# Tuning a nanobody against an anti-sigma factor antagonist

The target is an anti-sigma factor antagonist from Thalassospira, possibly a single domain of it.

Target sequence: MALEVKIDGSVHIILMVGRLDSSSAGEAETTVKAVIDQGATRLLIDMSGLDYISSAGLRVVLVAAKNMQKSGGAMAICGMSPSVREVFEMTGFLKILKVYDRESEAKEALEG

Starting nanobody: EVQLVESGGGLVQAGGSLRLSCVASGIDLVDVNIAWYRQPPGNERDWVATILLDLHLYADSVKGRFTVSRDNAKNTLYLQMNSLEPEDTATYYCWDINHKIWGQGTLVTVSS

The site is mostly helical, covering target Ser55 to Lys66 and Val87 to Ile96, with nearby loop residues. Numbering is sequential along each chain, without an antibody scheme. All structures and binding outcomes here are predictions from modelling, not measurements.

Each round mutates the reference, the best nanobody so far. Mutated residues always belong to the binder.

## CDR loops around target Ser55 and Met90

Round 1. Is Leu52 to Ser plus Leu55 to Tyr, both in CDR2, predicted to bind less well than the reference?

Result: Yes, weaker binding is predicted. Leu52 packs against target Ser55, Leu58, Arg59 and Phe93, whereas serine only hydrogen-bonds to the Ser55 backbone. Tyr55 keeps target Leu62 and adds Phe93, but the pose shifts. Lost hydrophobic packing may contribute, though the mutations are not separated.

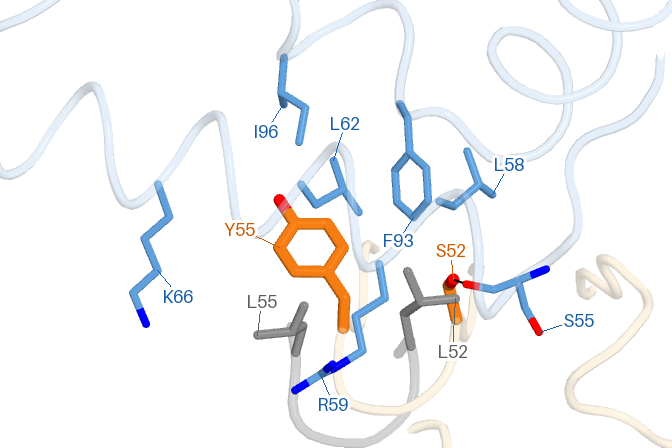
Leu52 to Ser and Leu55 to Tyr near target Leu58, Leu62 and Phe93, with old side chains gray, new ones orange and target residues blue. The close-ups each come from a single predicted structure, whose polar contacts are dashed; the discussion ignores those that don't recur across predictions.

Round 2. What is the expected outcome of Trp95 to Gln in CDR3?

Result: Greatly diminished binding is expected. Trp95 rests against target Met90, and with glutamine the model finds no reliable pose. Methionine's flexible, nonpolar side chain likely prefers a broad ring to a small amide.

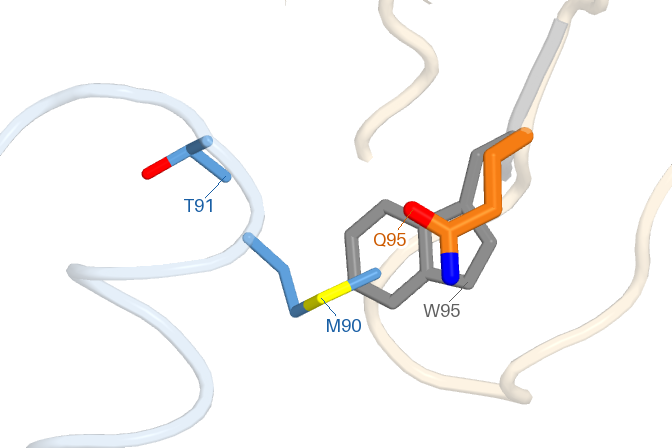
Trp95 to Gln, overlaid on the reference pose, beside target Met90 and Thr91.

Round 3. Would Ile97 to Thr, in CDR3, outcompete the reference?

Result: No, it is predicted to lose. Isoleucine touches target Ser55 and Thr91, while threonine keeps only Thr91. Neighboring binder Asn98 also loses its hydrogen bonds to target Ser55, so isoleucine's bulk may help position the loop.

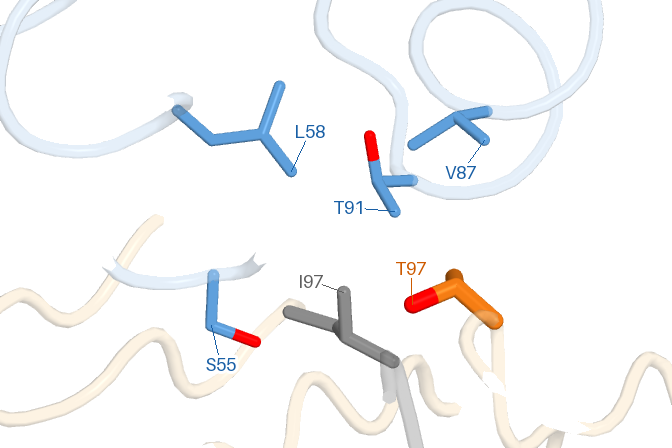
Ile97 to Thr among target Ser55, Leu58, Val87 and Thr91.

Round 4. Is Ala35 to Ile (CDR1) with Leu53 to Asp (CDR2) expected to bind worse?

Result: Yes, worse in the model. Ala35 only grazes target Met90 and Thr91, while isoleucine packs against Thr91. Asp53 adds a salt bridge to leucine's contact with target Arg59. However, binder Ile97 and Asn98 let go of target Ser55, perhaps because the added bulk nudges CDR3.

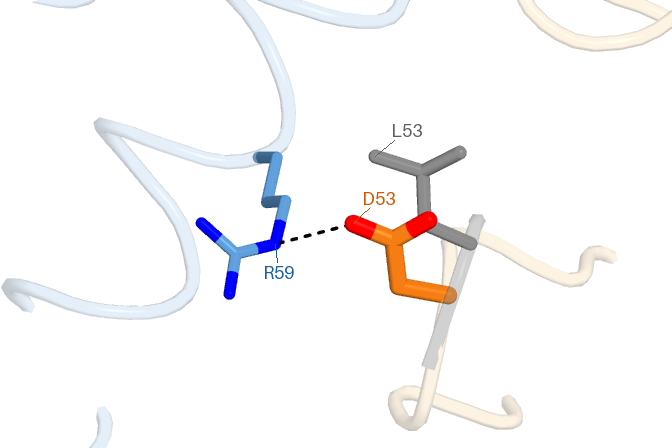
Leu53 to Asp beside target Arg59.

## CDR2 from target Arg59 to Phe93

Round 5. How does Thr50 to Ser with Leu55 to Val stack up against the reference?

Result: Far behind in predicted binding, with no dependable pose. In the reference, Thr50 hydrogen-bonds to the target Thr91 backbone and Leu55 lies against target Leu62. Both replacements remove carbon and may loosen the fit, but neither can be singled out.

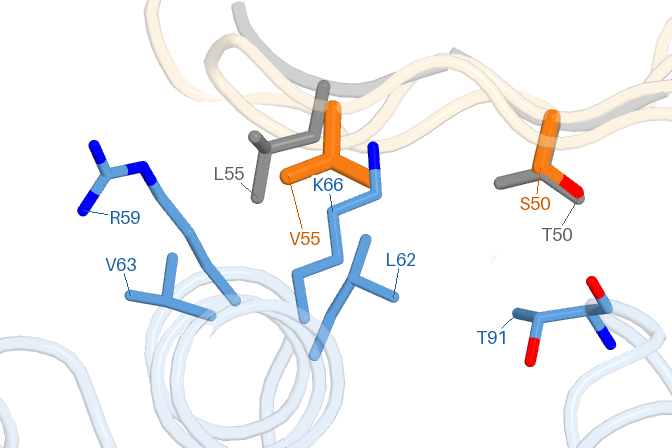
Thr50 to Ser and Leu55 to Val, overlaid on the reference pose, near target Leu62 and Thr91.

Round 6. Should I expect Leu57 to Pro to boost binding?

Result: No, expect a decline. Leucine covers target Phe93 and Ile96, but proline reaches only Phe93, and binder Leu52 slips off target Arg59. Proline is probably too short or too constraining for this hydrophobic patch.

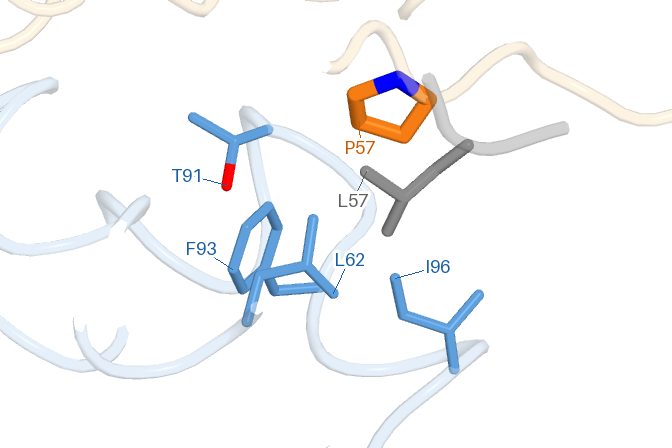
Leu57 to Pro near target Phe93 and Ile96.

Round 7. Is Thr50 to Leu predicted to bind less well?

Result: Yes, much weaker binding is predicted, and the model cannot place the nanobody with confidence. Leucine is bulkier and lacks the hydroxyl that bonds to the target Thr91 backbone. Together with round 5, this suggests that both shape and polarity may matter here.

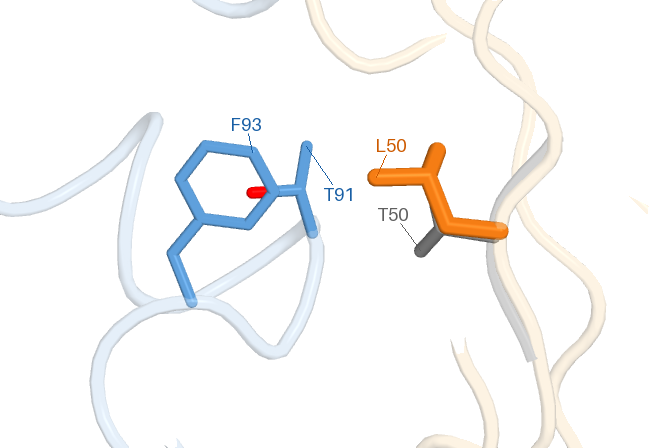
Thr50 to Leu, overlaid on the reference pose, beside target Thr91 and Phe93.

Round 8. What is the expected outcome of Asp54 to Val?

Result: A steep drop in binding is expected. Asp54 forms a salt bridge with target Arg59, and the valine variant has no convincing pose. Leaving the arginine's positive charge without that partner is the likely cost.

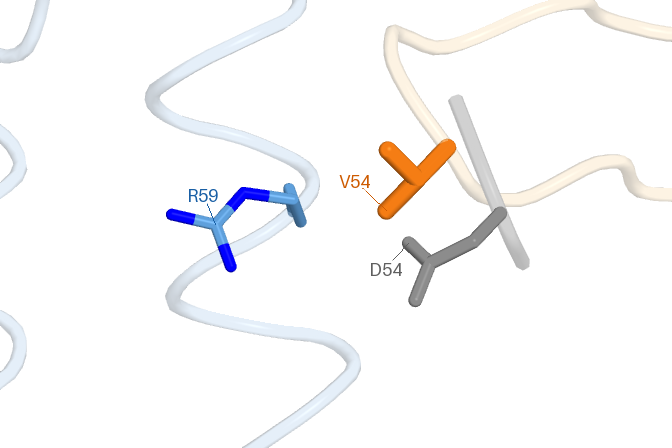
Asp54 to Val beside target Arg59.

## The loops along target Ser55 to Arg59

Round 9. Would Asn33 to Asp (CDR1) with Trp95 to Tyr outcompete the reference?

Result: Plausibly not; the model has them evenly matched. Asp33 retains asparagine's hydrogen bond and packing with target Ser55, and Tyr95 still covers target Met90, suggesting another aromatic ring can serve. Binder Asn98 loses its bonds to target Ser55, while new packing by binder Leu53 and Ile97 may compensate. The reference stays.

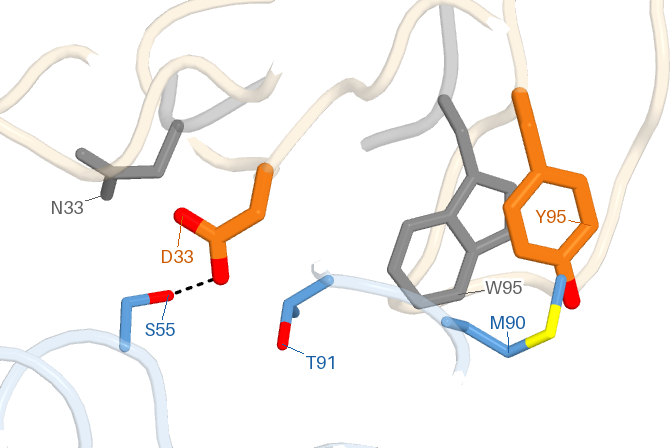
Asn33 to Asp and Trp95 to Tyr near target Ser55, Met90 and Thr91.

Round 10. Is Leu53 to Asp, on its own, expected to bind worse?

Result: No, it is predicted to bind far better, and it becomes the reference. Packing against target Arg59 gives way to a salt bridge, so binder Asp53 and Asp54 both meet the arginine, a plausible electrostatic gain. In hindsight, Ile35 is the likely liability in round 4.

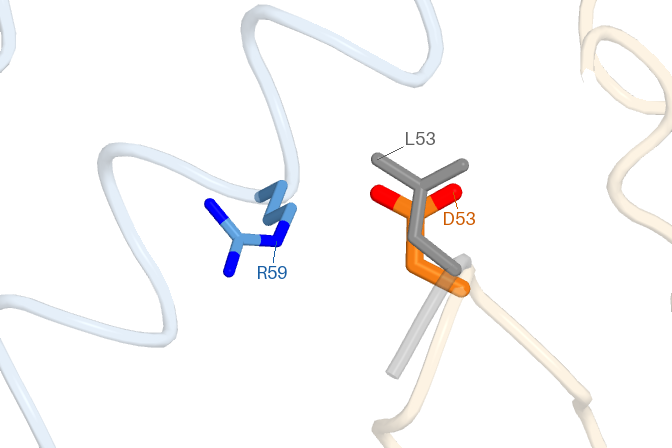
Leu53 to Asp next to target Arg59.

Round 11. How does Leu52 to Val stack up against the reference?

Result: Far behind, by prediction. Valine touches the same target residues as leucine: Ser55, Leu58, Arg59 and Phe93. Elsewhere, binder Ile97 loses its packing on target Ser55, and binder Asn98 its bond to that residue's backbone. These changes hardly explain so large a drop.

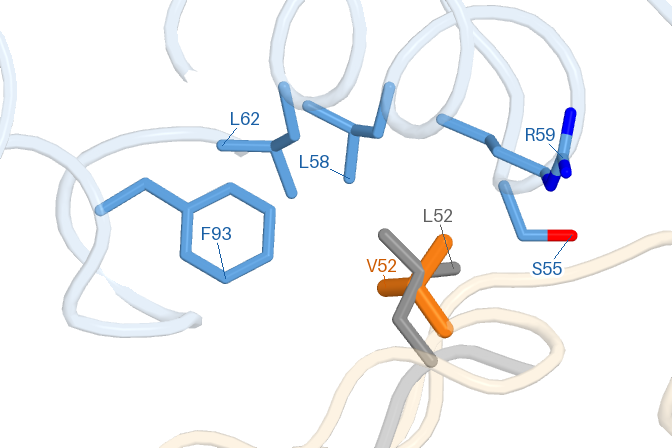
Leu52 to Val among target Ser55, Leu58, Arg59 and Phe93.

Round 12. Should I expect Val32 to Leu (CDR1) with Leu52 to Val to boost binding?

Result: Yes, a boost is predicted, and both mutations enter the reference. Val52 now packs only against target Ser55, while binder Leu55 gains target Arg59. Position 32 has no lasting target contact before or after, yet it is the only difference from round 11. The larger Leu32 may compensate for the smaller Val52 inside the nanobody, but the contacts cannot show this.

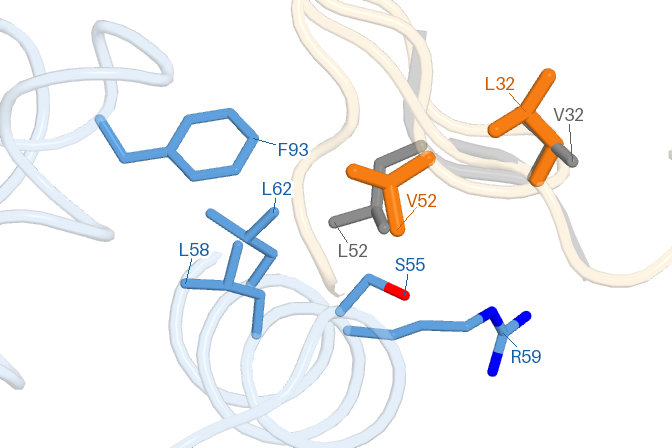
Val32 to Leu and Leu52 to Val, with target Ser55, Leu58, Arg59 and Phe93.

## CDR3 and the patch around target Phe93

Round 13. Is Trp95 to Arg with Ile97 to Glu predicted to bind less well than the reference?

Result: Yes, far weaker binding is predicted. Arg95 leaves target Met90 for a salt bridge with target Glu86, and Glu97 trades target Ser55 and Thr91 for Met90. The pose moves, and the binder's framework residues Tyr37 and Trp47 lose their hydrogen bonds to the target backbone. Charged groups seem a poor substitute for this hydrophobic pair.

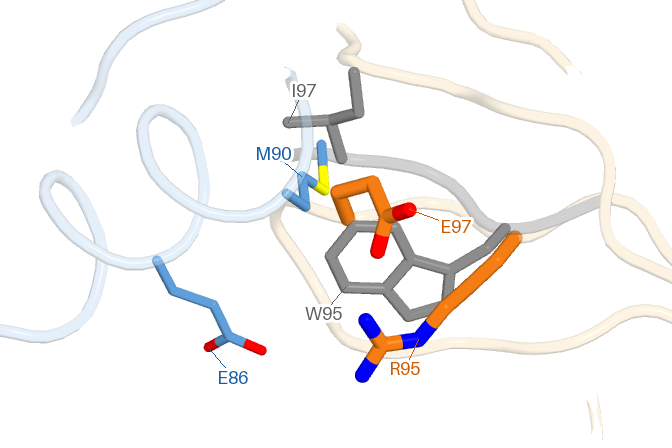
Trp95 to Arg and Ile97 to Glu near target Glu86 and Met90, with the old binder overlaid on the new pose.

Round 14. What is the expected outcome of Leu57 to Tyr with Asn98 to Asp (CDR3)?

Result: Improved binding is expected, and both are carried forward. Tyr57 keeps target Phe93 and Ile96 and exchanges Gly92 for Leu62. Asp98 preserves the hydrogen bonds to target Ser55 and also packs against it. Either gain could offset the losses elsewhere, which include binder Lys100's salt bridge to target Glu86.

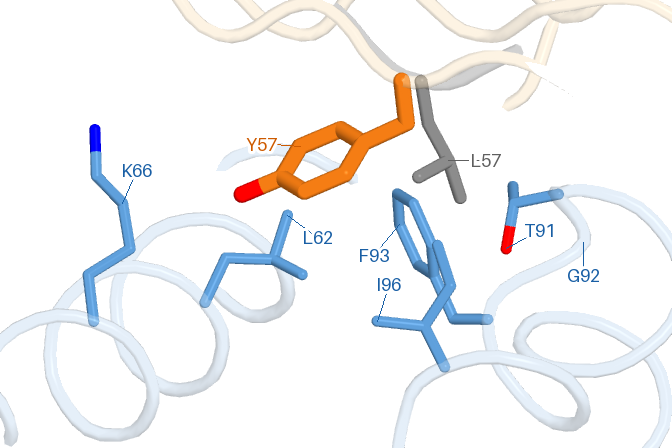
Leu57 to Tyr among target Leu62, Gly92, Phe93 and Ile96.

Round 15. Would Tyr57 to Met with Ile97 to Tyr outcompete the reference?

Result: No, it is predicted to lose heavily, and no trustworthy pose emerges. The pair removes the ring spanning target Leu62, Phe93 and Ile96, and puts a bulky one where isoleucine fits against target Ser55 and Thr91. Either lost coverage or crowding could be responsible.

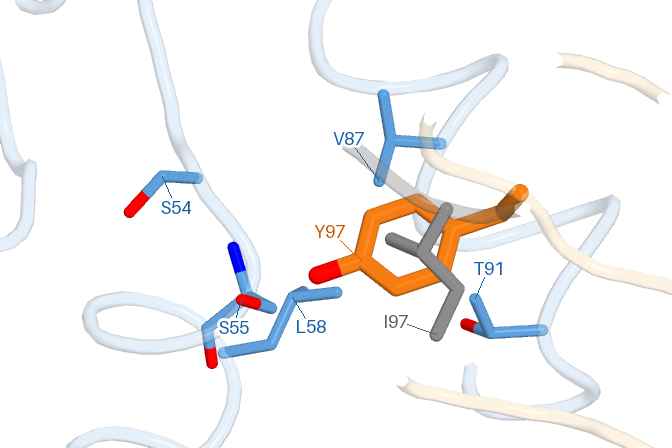
Ile97 to Tyr near target Ser55, Leu58, Val87 and Thr91.

Round 16. Is Asp53 to Tyr with Tyr57 to Phe expected to bind worse?

Result: No, about equally in the model, so the reference stays. Phe57 keeps target Leu62, Phe93 and Ile96, suggesting the hydroxyl is dispensable. Tyr53 gives up the salt bridge but lies across target Ser55, Ala56 and Arg59, and that wider packing may make up the difference.

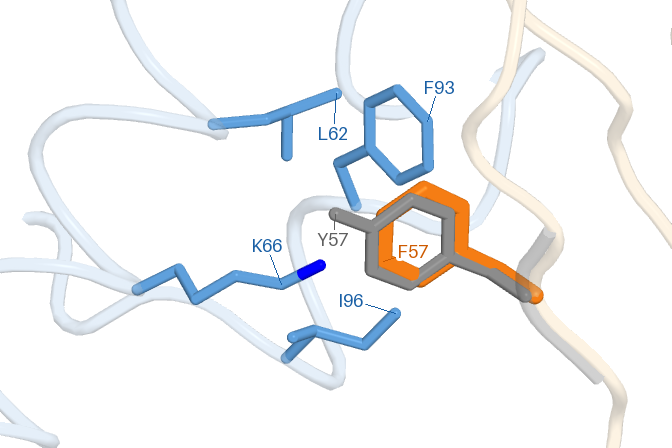
Tyr57 to Phe among target Leu62, Phe93 and Ile96.

Round 17. How does Ala35 to Met with Asp98 to Ser stack up against the reference?

Result: Far behind in the prediction, with no credible pose. Methionine adds bulk where alanine just brushes target Met90 and Thr91, echoing round 4. Serine may be too short to keep aspartate's hydrogen bonds to target Ser55. Their effects cannot be separated.

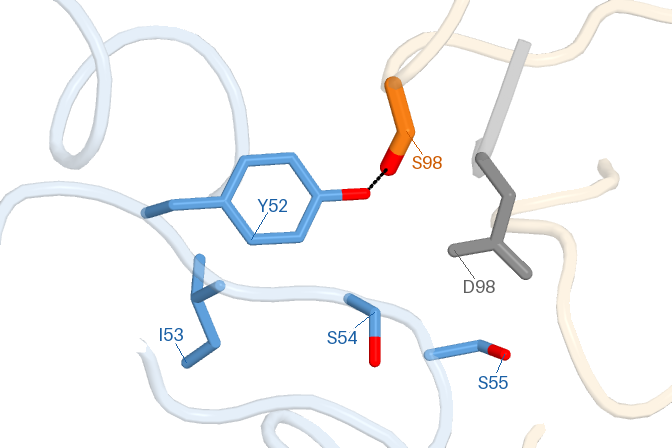
Asp98 to Ser near target Tyr52, Ile53, Ser54 and Ser55.

## The whole interface

The best design is the round 14 nanobody, carrying Val32 to Leu, Leu52 to Val, Leu53 to Asp, Leu57 to Tyr and Asn98 to Asp. It is predicted to bind far better than the start, with a confidently modelled interface.

Final sequence: EVQLVESGGGLVQAGGSLRLSCVASGIDLVDLNIAWYRQPPGNERDWVATIVDDLHYYADSVKGRFTVSRDNAKNTLYLQMNSLEPEDTATYYCWDIDHKIWGQGTLVTVSS

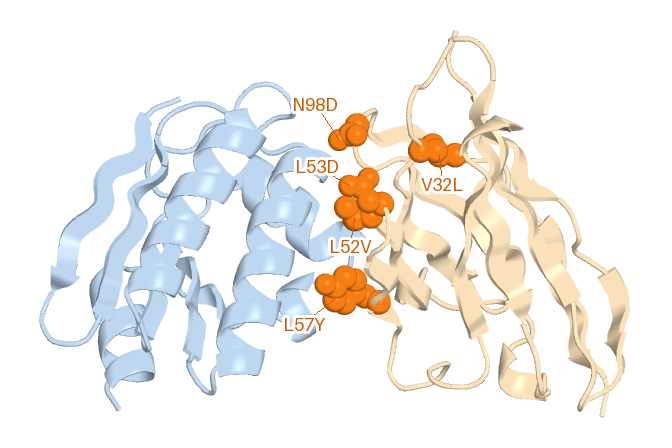
The final complex, with the target pale blue, the binder pale orange and side chains that differ from the start as orange spheres.

The predictions favor acidic partners for target Arg59: aspartate at binder 54 and at 53, where tyrosine may also serve. For target Leu62, Phe93 and Ile96, they favor binder Leu55 and an aromatic ring at binder 57. Target Met90 is best covered by an aromatic at binder 95, flanked by framework Tyr37 and Trp102. Target Thr91 takes backbone hydrogen bonds from binder Trp47 and Thr50, and packing from Ile97. Target Ser55 suits hydrogen-bonding asparagine or aspartate at binder 33 and 98.

The predictions argue against bulk at binder 35, replacing Thr50 or Asp54, proline at 57, glutamine or charge at 95, and polar replacements for Ile97, though several of these appear only in pairs. They favor Val52 only in company with Leu32.